The target was a phage tail protein from Campylobacterales.

Target sequence: MKKITINGKEVTVREPKVRDMRAVAHHASEEDKEVHLIANLTGMSVDEIDDLSVQDYKKLQKELHDFLA

Starting antibody Fv, with heavy (HC) and light (LC) chains each numbered sequentially: VH: QVQLVQSGAEVKKPGSSVKVSCKASGGTSSMYSIGWVRQAPGQGLEWVGSVDMDDGETNYARKFQGRVTITADKSSNIAYMELTSLRFEDTAVYYCARRRRPPVLARFSGSSKNEDVWGQGTTVTVSS VL: QSALTQPPSASGSPGQSVTISCTGTYNDIGKKIDISWYQQHAGKVPKLMIFEVSNRPSGVPDRFSGSKSGNTASLTVSGLQAEDEADYYCSSSPFLGTHIVFGGGTKLTVL

Folding the sequences together gives this model.
Amino acid sequence: MKKITINGKEVTVREPKVRDMRAVAHHASEEDKEVHLIANLTGMSVDEIDDLSVQDYKKLQKELHDFLA
Amino acid sequence: QVQLVQSGAEVKKPGSSVKVSCKASGGTSSMYSIGWVRQAPGQGLEWVGSVDMDDGETNYARKFQGRVTITADKSSNIAYMELTSLRFEDTAVYYCARRRRPPVLARFSGSSKNEDVWGQGTTVTVSS
Amino acid sequence: QSALTQPPSASGSPGQSVTISCTGTYNDIGKKIDISWYQQHAGKVPKLMIFEVSNRPSGVPDRFSGSKSGNTASLTVSGLQAEDEADYYCSSSPFLGTHIVFGGGTKLTVL
Repeated sequence: MKKITINGKEVTVREPKVRDMRAVAHHASEEDKEVHLIANLTGMSVDEIDDLSVQDYKKLQKELHDFLA
Repeated sequence: QVQLVQSGAEVKKPGSSVKVSCKASGGTSSMYSIGWVRQAPGQGLEWVGSVDMDDGETNYARKFQGRVTITADKSSNIAYMELTSLRFEDTAVYYCARRRRPPVLARFSGSSKNEDVWGQGTTVTVSS
Repeated sequence: QSALTQPPSASGSPGQSVTISCTGTYNDIGKKIDISWYQQHAGKVPKLMIFEVSNRPSGVPDRFSGSKSGNTASLTVSGLQAEDEADYYCSSSPFLGTHIVFGGGTKLTVL
């Protein structure tokens, strides 16, 4: 897991497991899969993710990329 | 259908500055960057720097640090590259190119897509 | 000097296959996913042929293929055609694109 600062708060990003990937597989777009996956890994709601600045969302994308790389 | 249209050719004297524009049209995708790549006559491609069109974050190649300023006008979808203290060696074609950030999952599932979008190039000639 | 090393030239006869190498460090090639290949005909803008090591953009023929082994990425052009004669550049970048490195380029000649 990794701790990062999002919107001035510490957020823990959990390492994805196979069950996390399966839980989002039904979404039609890759964008929707990603937002829901990040929500599951951080404990944030989709609405909270949707309200993030682009700068903060990029931090979450980078951590997800680093886990899957 | 996204197009990048660059400003016209420039002839400049050593020691002066040049500012090249790059306008994106035909699409309104968010989460992309504009990168600047130059090519001197008979030479290879050289990355100059980039700007994130959503948050204005810039990155510059070390060779150009201190001489280049790249900016974004998100409201008009125009990126600018300004190069100062021009030298004869700065004679080149300057390209802008769009880079989108694909969803991370698309890269690892094999569904990743990339659209190749380059501006037409702007020739900058530095001569006495 | 380019951070990524490509042979300055390569050649093949029509119908043959040619492989162009792109060698760097672990940080520039071995651990990277954002590895691309560009084709540039004389006087034209570069064209993306391969991204993410091995993916082809729409419209690029499948005789262009990419791969990576260790710290070397490779572009293979099979079934060479006259229009494949061009300069080819590899590139590498981190996921967020905060720095891009290019190879020095390879001039491909079709005999």

Every structure and binding outcome here came from computation, and nothing was measured.

The first round combined HC D52Y, R101W and A106Y with LC L96Q and was predicted to be damaging. In the starting design, HC Asp52 formed a salt bridge with target Lys58, and HC Arg101 lay against that lysine despite their shared charge. HC Ala106 met target Glu30, and LC Leu96 met target Lys62. The variant could not be placed reliably, perhaps because of the lost charge pair or the added bulk.

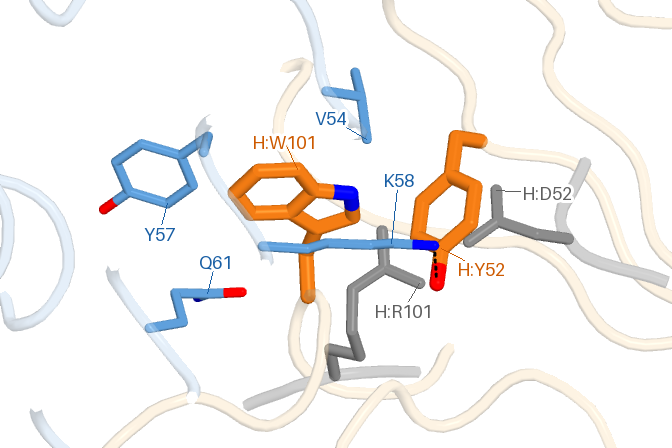
HC R101W and D52Y near target Val54, Tyr57, Lys58 and Gln61, with old side chains gray, new ones orange and target residues blue. Here and below, any dashes link polar atoms that lie close in one sampled model; the text goes by what most predictions agree on, which may be fewer bonds.

Round 2, HC M31F with F108D, was also predicted to be damaging. HC Met31 had rested on target Tyr57, and HC Phe108 on target His65, Leu68 and Ala69. No dependable complex emerged, and a carboxylate was probably ill suited to the latter, largely nonpolar patch.

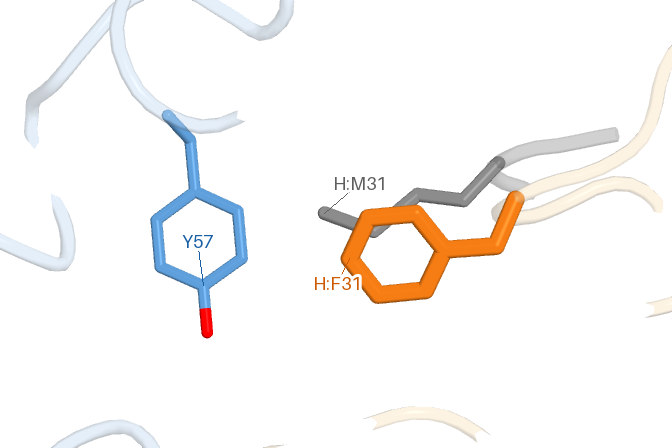
HC M31F overlaid on the earlier pose beside target Tyr57.

In round 3, HC P102D and R107E proved damaging in the prediction. The original residues only grazed target Gln61 and His65, respectively, so lost contacts hardly explained why the pose became uncertain. Added negative charge or altered flexibility in CDR-H3, the third HC binding loop, may have mattered.

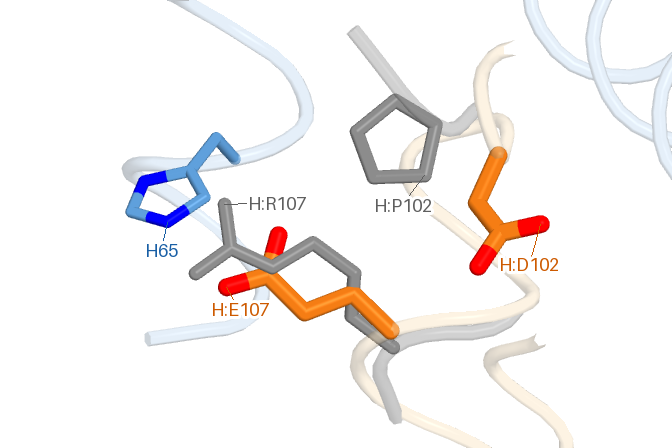
HC R107E and P102D with target His65.

Round 4 introduced HC A106R, R107N, F108L and S109H, a set predicted to be damaging. These consecutive positions had spanned the surface from target Glu30 to the patch around His65. The arginine might have paired with Glu30, but the model gave no trustworthy arrangement in which to check.

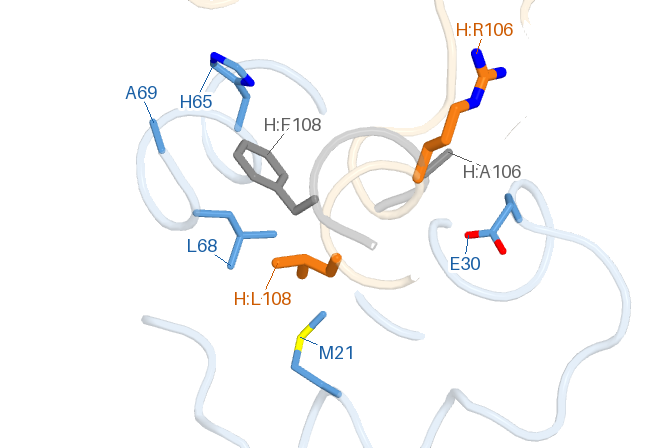
HC F108L and A106R near target Met21, Glu30, His65, Leu68 and Ala69.

HC R101Q and L105W, in round 5, were predicted to be damaging. The glutamine removed a like charge beside target Lys58, yet docking became uncertain. HC Leu105 had nestled among target Met21, Lys33 and Leu37, where tryptophan may have been too large.

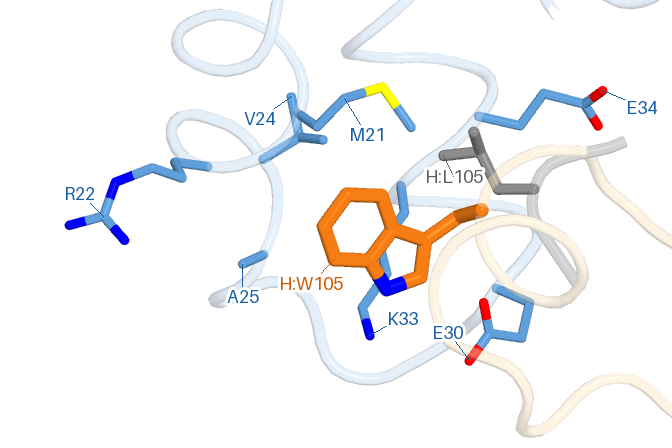
HC L105W among target Met21, Glu30, Lys33 and Glu34.

Round 6 paired HC D52E with R101K, and the prediction again marked the swaps as damaging. Both preserved their charges beside target Lys58, but the complex was poorly defined, suggesting that reach and shape mattered here as well.

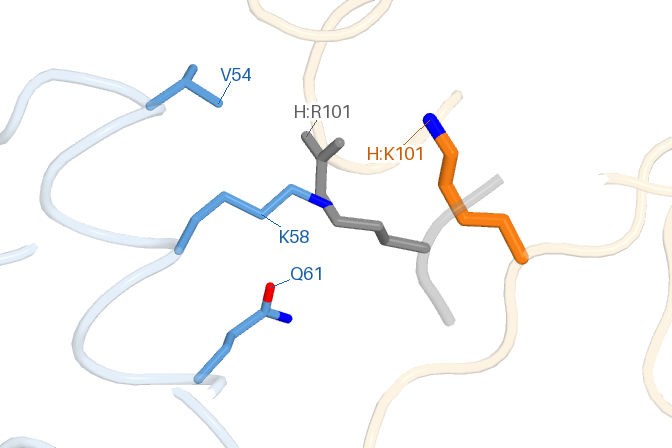
HC R101K near target Val54, Lys58 and Gln61.

For round 7, HC R101E with LC F95N was predicted to be damaging. Glutamate could in principle have attracted target Lys58, while asparagine gave up an aromatic ring that had covered target Gln61, Lys62 and His65. Without a settled pose, neither effect could be assessed, and the starting design remained the running best.

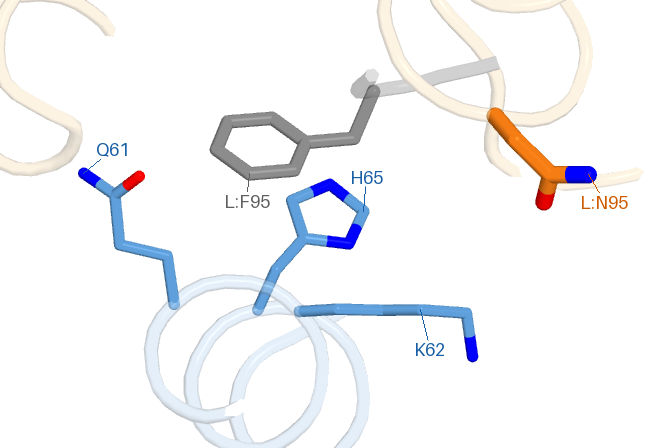
LC F95N overlaid on the earlier pose beside target Gln61, Lys62 and His65.

Round 8 brought HC S30I and LC I33Y, which were predicted to be advantageous and entered the running best. Neither new side chain touched the target consistently, although LC Ile33 had met target Ala69. Elsewhere, HC Leu105 gained contact and a backbone hydrogen bond with target Glu34, LC Lys32 reached target Asp66, and HC Met31 left target Tyr57. The benefit therefore seemed indirect, perhaps a small reseating of the loops.

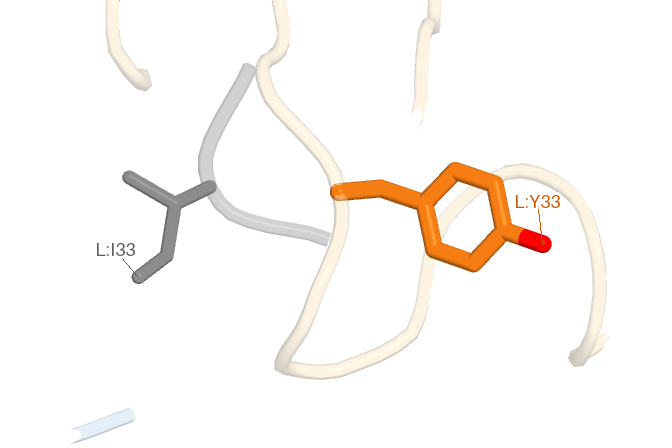
LC I33Y, with the old binder overlaid on the new pose and no target residue near enough to draw.

In round 9, HC D55V and V104I were predicted to be severely damaging. HC Asp55 had formed a salt bridge with target Lys58, which valine could not replace. HC Val104 had made a backbone hydrogen bond to target Glu34 and fitted against Gln61, Leu64 and His65, possibly leaving little room for isoleucine. The variant found no reliable position.

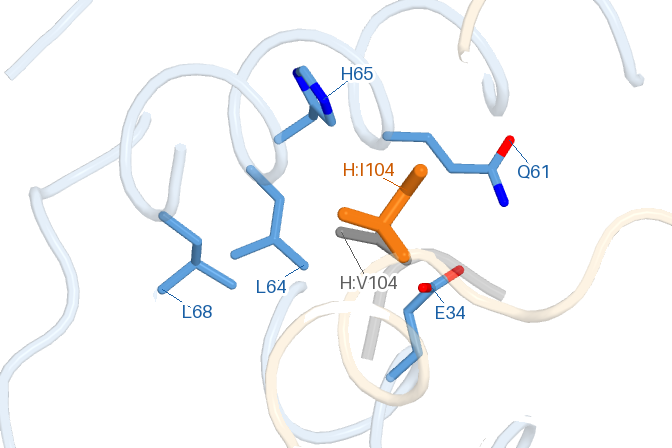
HC V104I among target Glu34, Gln61, Leu64, His65 and Leu68.

HC P103G and S111K, tested in round 10, were predicted to be strongly advantageous and were carried forward. HC Ser111 had by then only brushed target Glu30, whereas the longer, positive lysine formed a salt bridge with it, despite the nearby target Lys33. HC Gly103 gave up the proline's contacts with target Glu30 and Glu31 and merely skimmed Glu34 and Gln61. HC Ser109 also gained a hydrogen bond to target Glu30. A more flexible loop and a new charge pair may both have contributed.

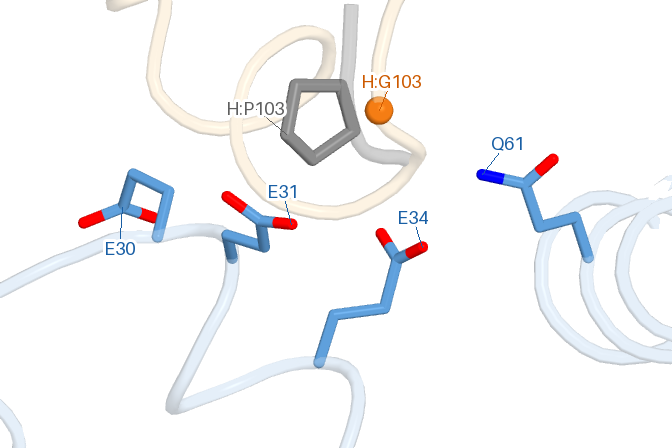
HC P103G near target Glu30, Glu31, Glu34 and Gln61.

Round 11, LC K32R with L96P, was predicted to be highly damaging. LC Lys32 had lightly touched target His65 and Ala69, and LC Leu96 target Lys58 and Lys62. Such marginal contacts did not explain the loss of a credible pose.

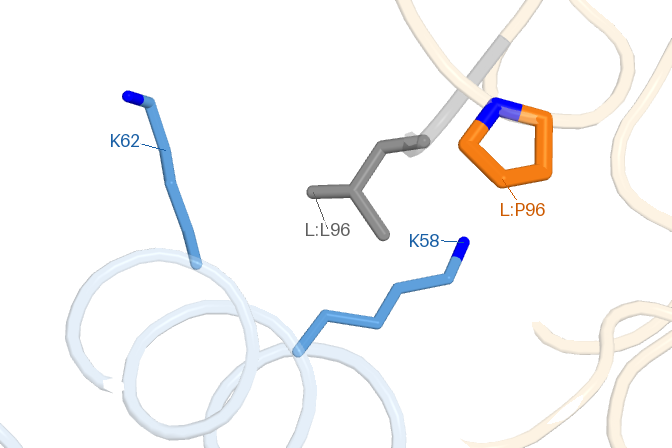
LC L96P near target Lys58 and Lys62.

The swaps of round 12, HC L105P, R107G, F108W and S109T, were severely damaging in the prediction, which yielded no clear complex. HC Leu105 had lain against target Lys33, Glu34 and Leu37, with a backbone hydrogen bond to Glu34 that proline, lacking an amide hydrogen, might not sustain. The other swaps altered the residues facing target His65 and Glu30, so the cause could not be isolated.

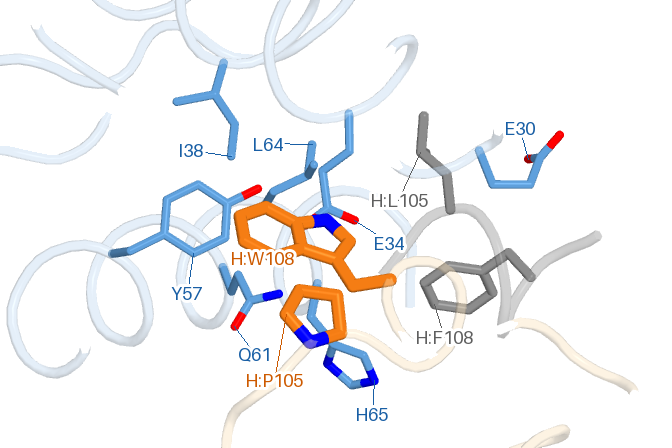
HC L105P and F108W overlaid on the earlier pose near target Glu34, Leu64 and His65.

Round 13 combined HC D52N, D55N, R107G and F108M and was predicted to be very damaging. The asparagines kept the size of the aspartates but removed two charged partners of target Lys58, a plausible reason why the binder no longer docked convincingly. The accompanying swaps opposite target His65 may also have played a part.

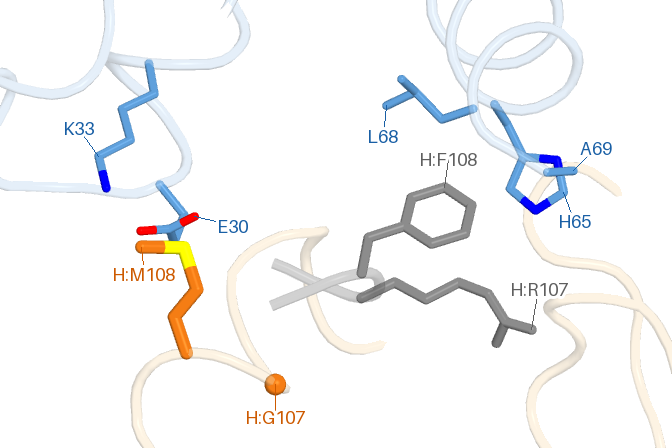
HC F108M and R107G overlaid on the earlier pose near target His65, Leu68 and Ala69.

In round 14, HC R107Y and F108L with LC Y33I and L96P were predicted to be strongly advantageous. They formed the new running best, restoring the original LC Ile33. HC Leu108 retained target His65 and Leu68 but not Ala69, HC Tyr107 grazed His65 as arginine had, and neither LC position made steady contact. HC Met31 settled onto target Val54, and HC Asp52 and Asp55 pressed against target Lys58. Meanwhile, HC Val104 lost its packing with target Glu34, HC Ser109 its hydrogen bond to Glu30, and LC Phe95 its contact with Gln61.

The gain may have come from a closer fit around target Lys58. HC F108L and LC L96P had each appeared in a damaging set before, a reminder that a group's outcome need not apply to each member.

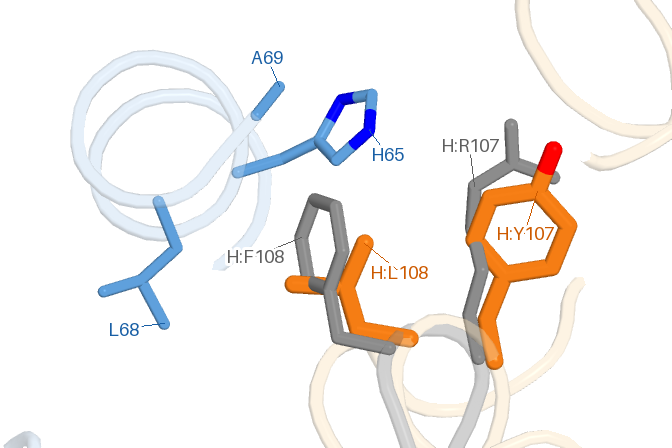
HC F108L and R107Y beside target His65, Leu68 and Ala69.

HC D55A and L108V, in round 15, were predicted to be severely damaging. HC Ala55 lost the salt bridge to target Lys58 and the contact with Gln55, while the shorter HC Val108 reached target Leu68 but not His65. HC Met31 also left target Val54, HC Asp52 lost its packing against Lys58, and HC Glu57 its salt bridge to Lys62. Trimming both side chains apparently loosened their surroundings too.

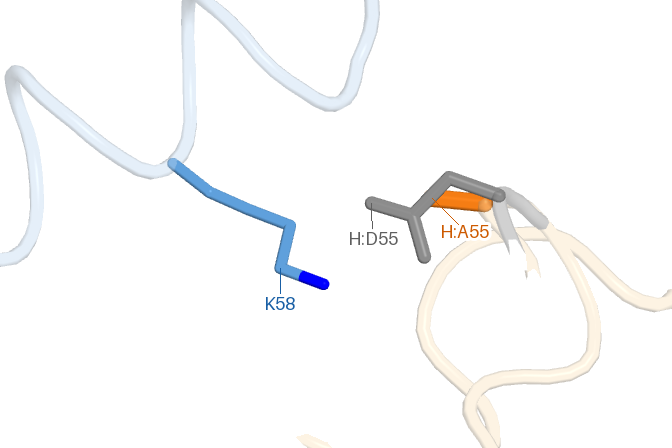
HC D55A beside target Lys58, with the old binder overlaid on the new pose.

Round 16 made HC E57L, G103N and S109T with LC F95V, a combination predicted to be highly damaging. HC Glu57 had bridged target Lys58 and Lys62, and LC Phe95 had rested on target His65, whereas the other two positions made only faint contact. Losing the acid and the ring could account for the unresolved pose.

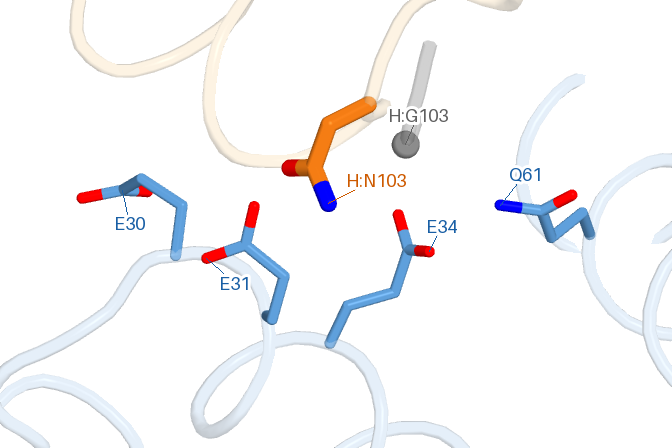
HC G103N near target Glu30, Glu31, Glu34 and Gln61.

For round 17, HC D54G, G103R, L105N and L108Y were predicted to be very damaging, and no firm placement resulted. HC Asp54 had contacted target Val54 and made a backbone hydrogen bond with Gln55. Replacing both leucines also put polar groups where nonpolar side chains had met target Leu37 and Leu68, while arginine may have crowded the space left by glycine.

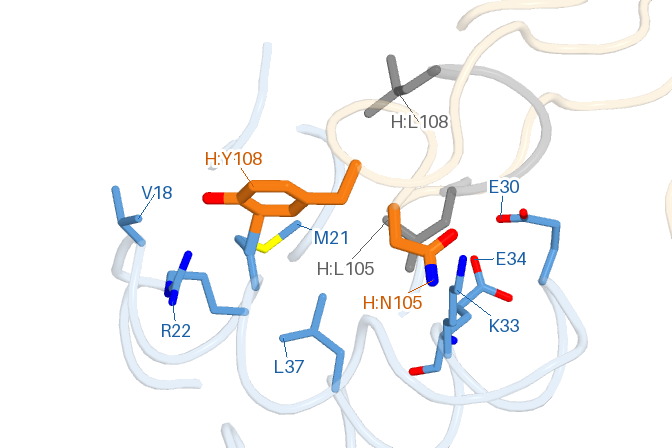
HC L105N and L108Y with target Met21, Lys33, Glu34 and Leu37.

Round 18 paired HC D54E with LC F95L and was predicted to be severely damaging. HC Glu54 kept target Val54 but lost the backbone hydrogen bond with Gln55, and LC Leu95 only skimmed target His65. HC Asp52 lost its packing on target Lys58, and HC Glu57 its salt bridge to Lys62. Similar chemistry seemed insufficient without the original shapes.

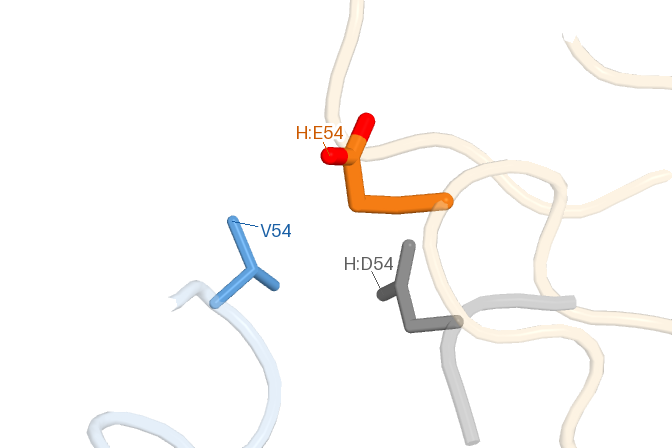
HC D54E beside target Val54.

The best design overall was that of round 14, which carried HC S30I, P103G, R107Y, F108L and S111K and LC L96P. It was predicted to be a large improvement on the start, with a confidently modelled interface.

Final sequence: VH: QVQLVQSGAEVKKPGSSVKVSCKASGGTSIMYSIGWVRQAPGQGLEWVGSVDMDDGETNYARKFQGRVTITADKSSNIAYMELTSLRFEDTAVYYCARRRRPGVLAYLSGKSKNEDVWGQGTTVTVSS VL: QSALTQPPSASGSPGQSVTISCTGTYNDIGKKIDISWYQQHAGKVPKLMIFEVSNRPSGVPDRFSGSKSGNTASLTVSGLQAEDEADYYCSSSPFPGTHIVFGGGTKLTVL

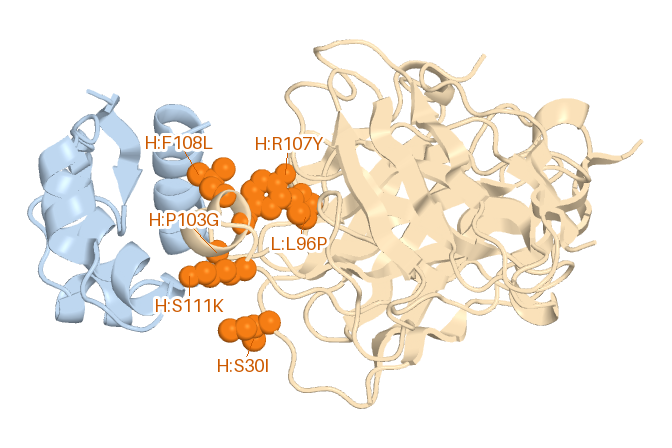
The final complex, with the target pale blue, the binder pale orange and side chains differing from the start as orange spheres.

For this target, the predictions favored an acidic cluster of HC Asp52, Asp55 and Glu57 around target Lys58, with the glutamate also reaching Lys62. Beside it, HC Ile30, Met31 and Asp54 covered target Val54. They also favored medium-sized aliphatic side chains in CDR-H3: HC Val104 against target Gln61, Leu64 and His65, HC Leu105 against Lys33 and Leu37, and HC Leu108 against His65 and Leu68. The first two also made backbone hydrogen bonds with target Glu34. A small HC Gly103, a positive HC Lys111 opposite target Glu30, and an aromatic LC Phe95 on target His65 completed the preferred arrangement.

The predictions disfavored sets that neutralized or lengthened the acidic side chains, replaced HC Val104, Leu105 or LC Phe95, or put a polar residue or the shorter valine at HC position 108. No set replacing HC Arg101 helped, despite its like charge beside target Lys58. Because swaps always came in groups, these preferences remained inferences about combinations.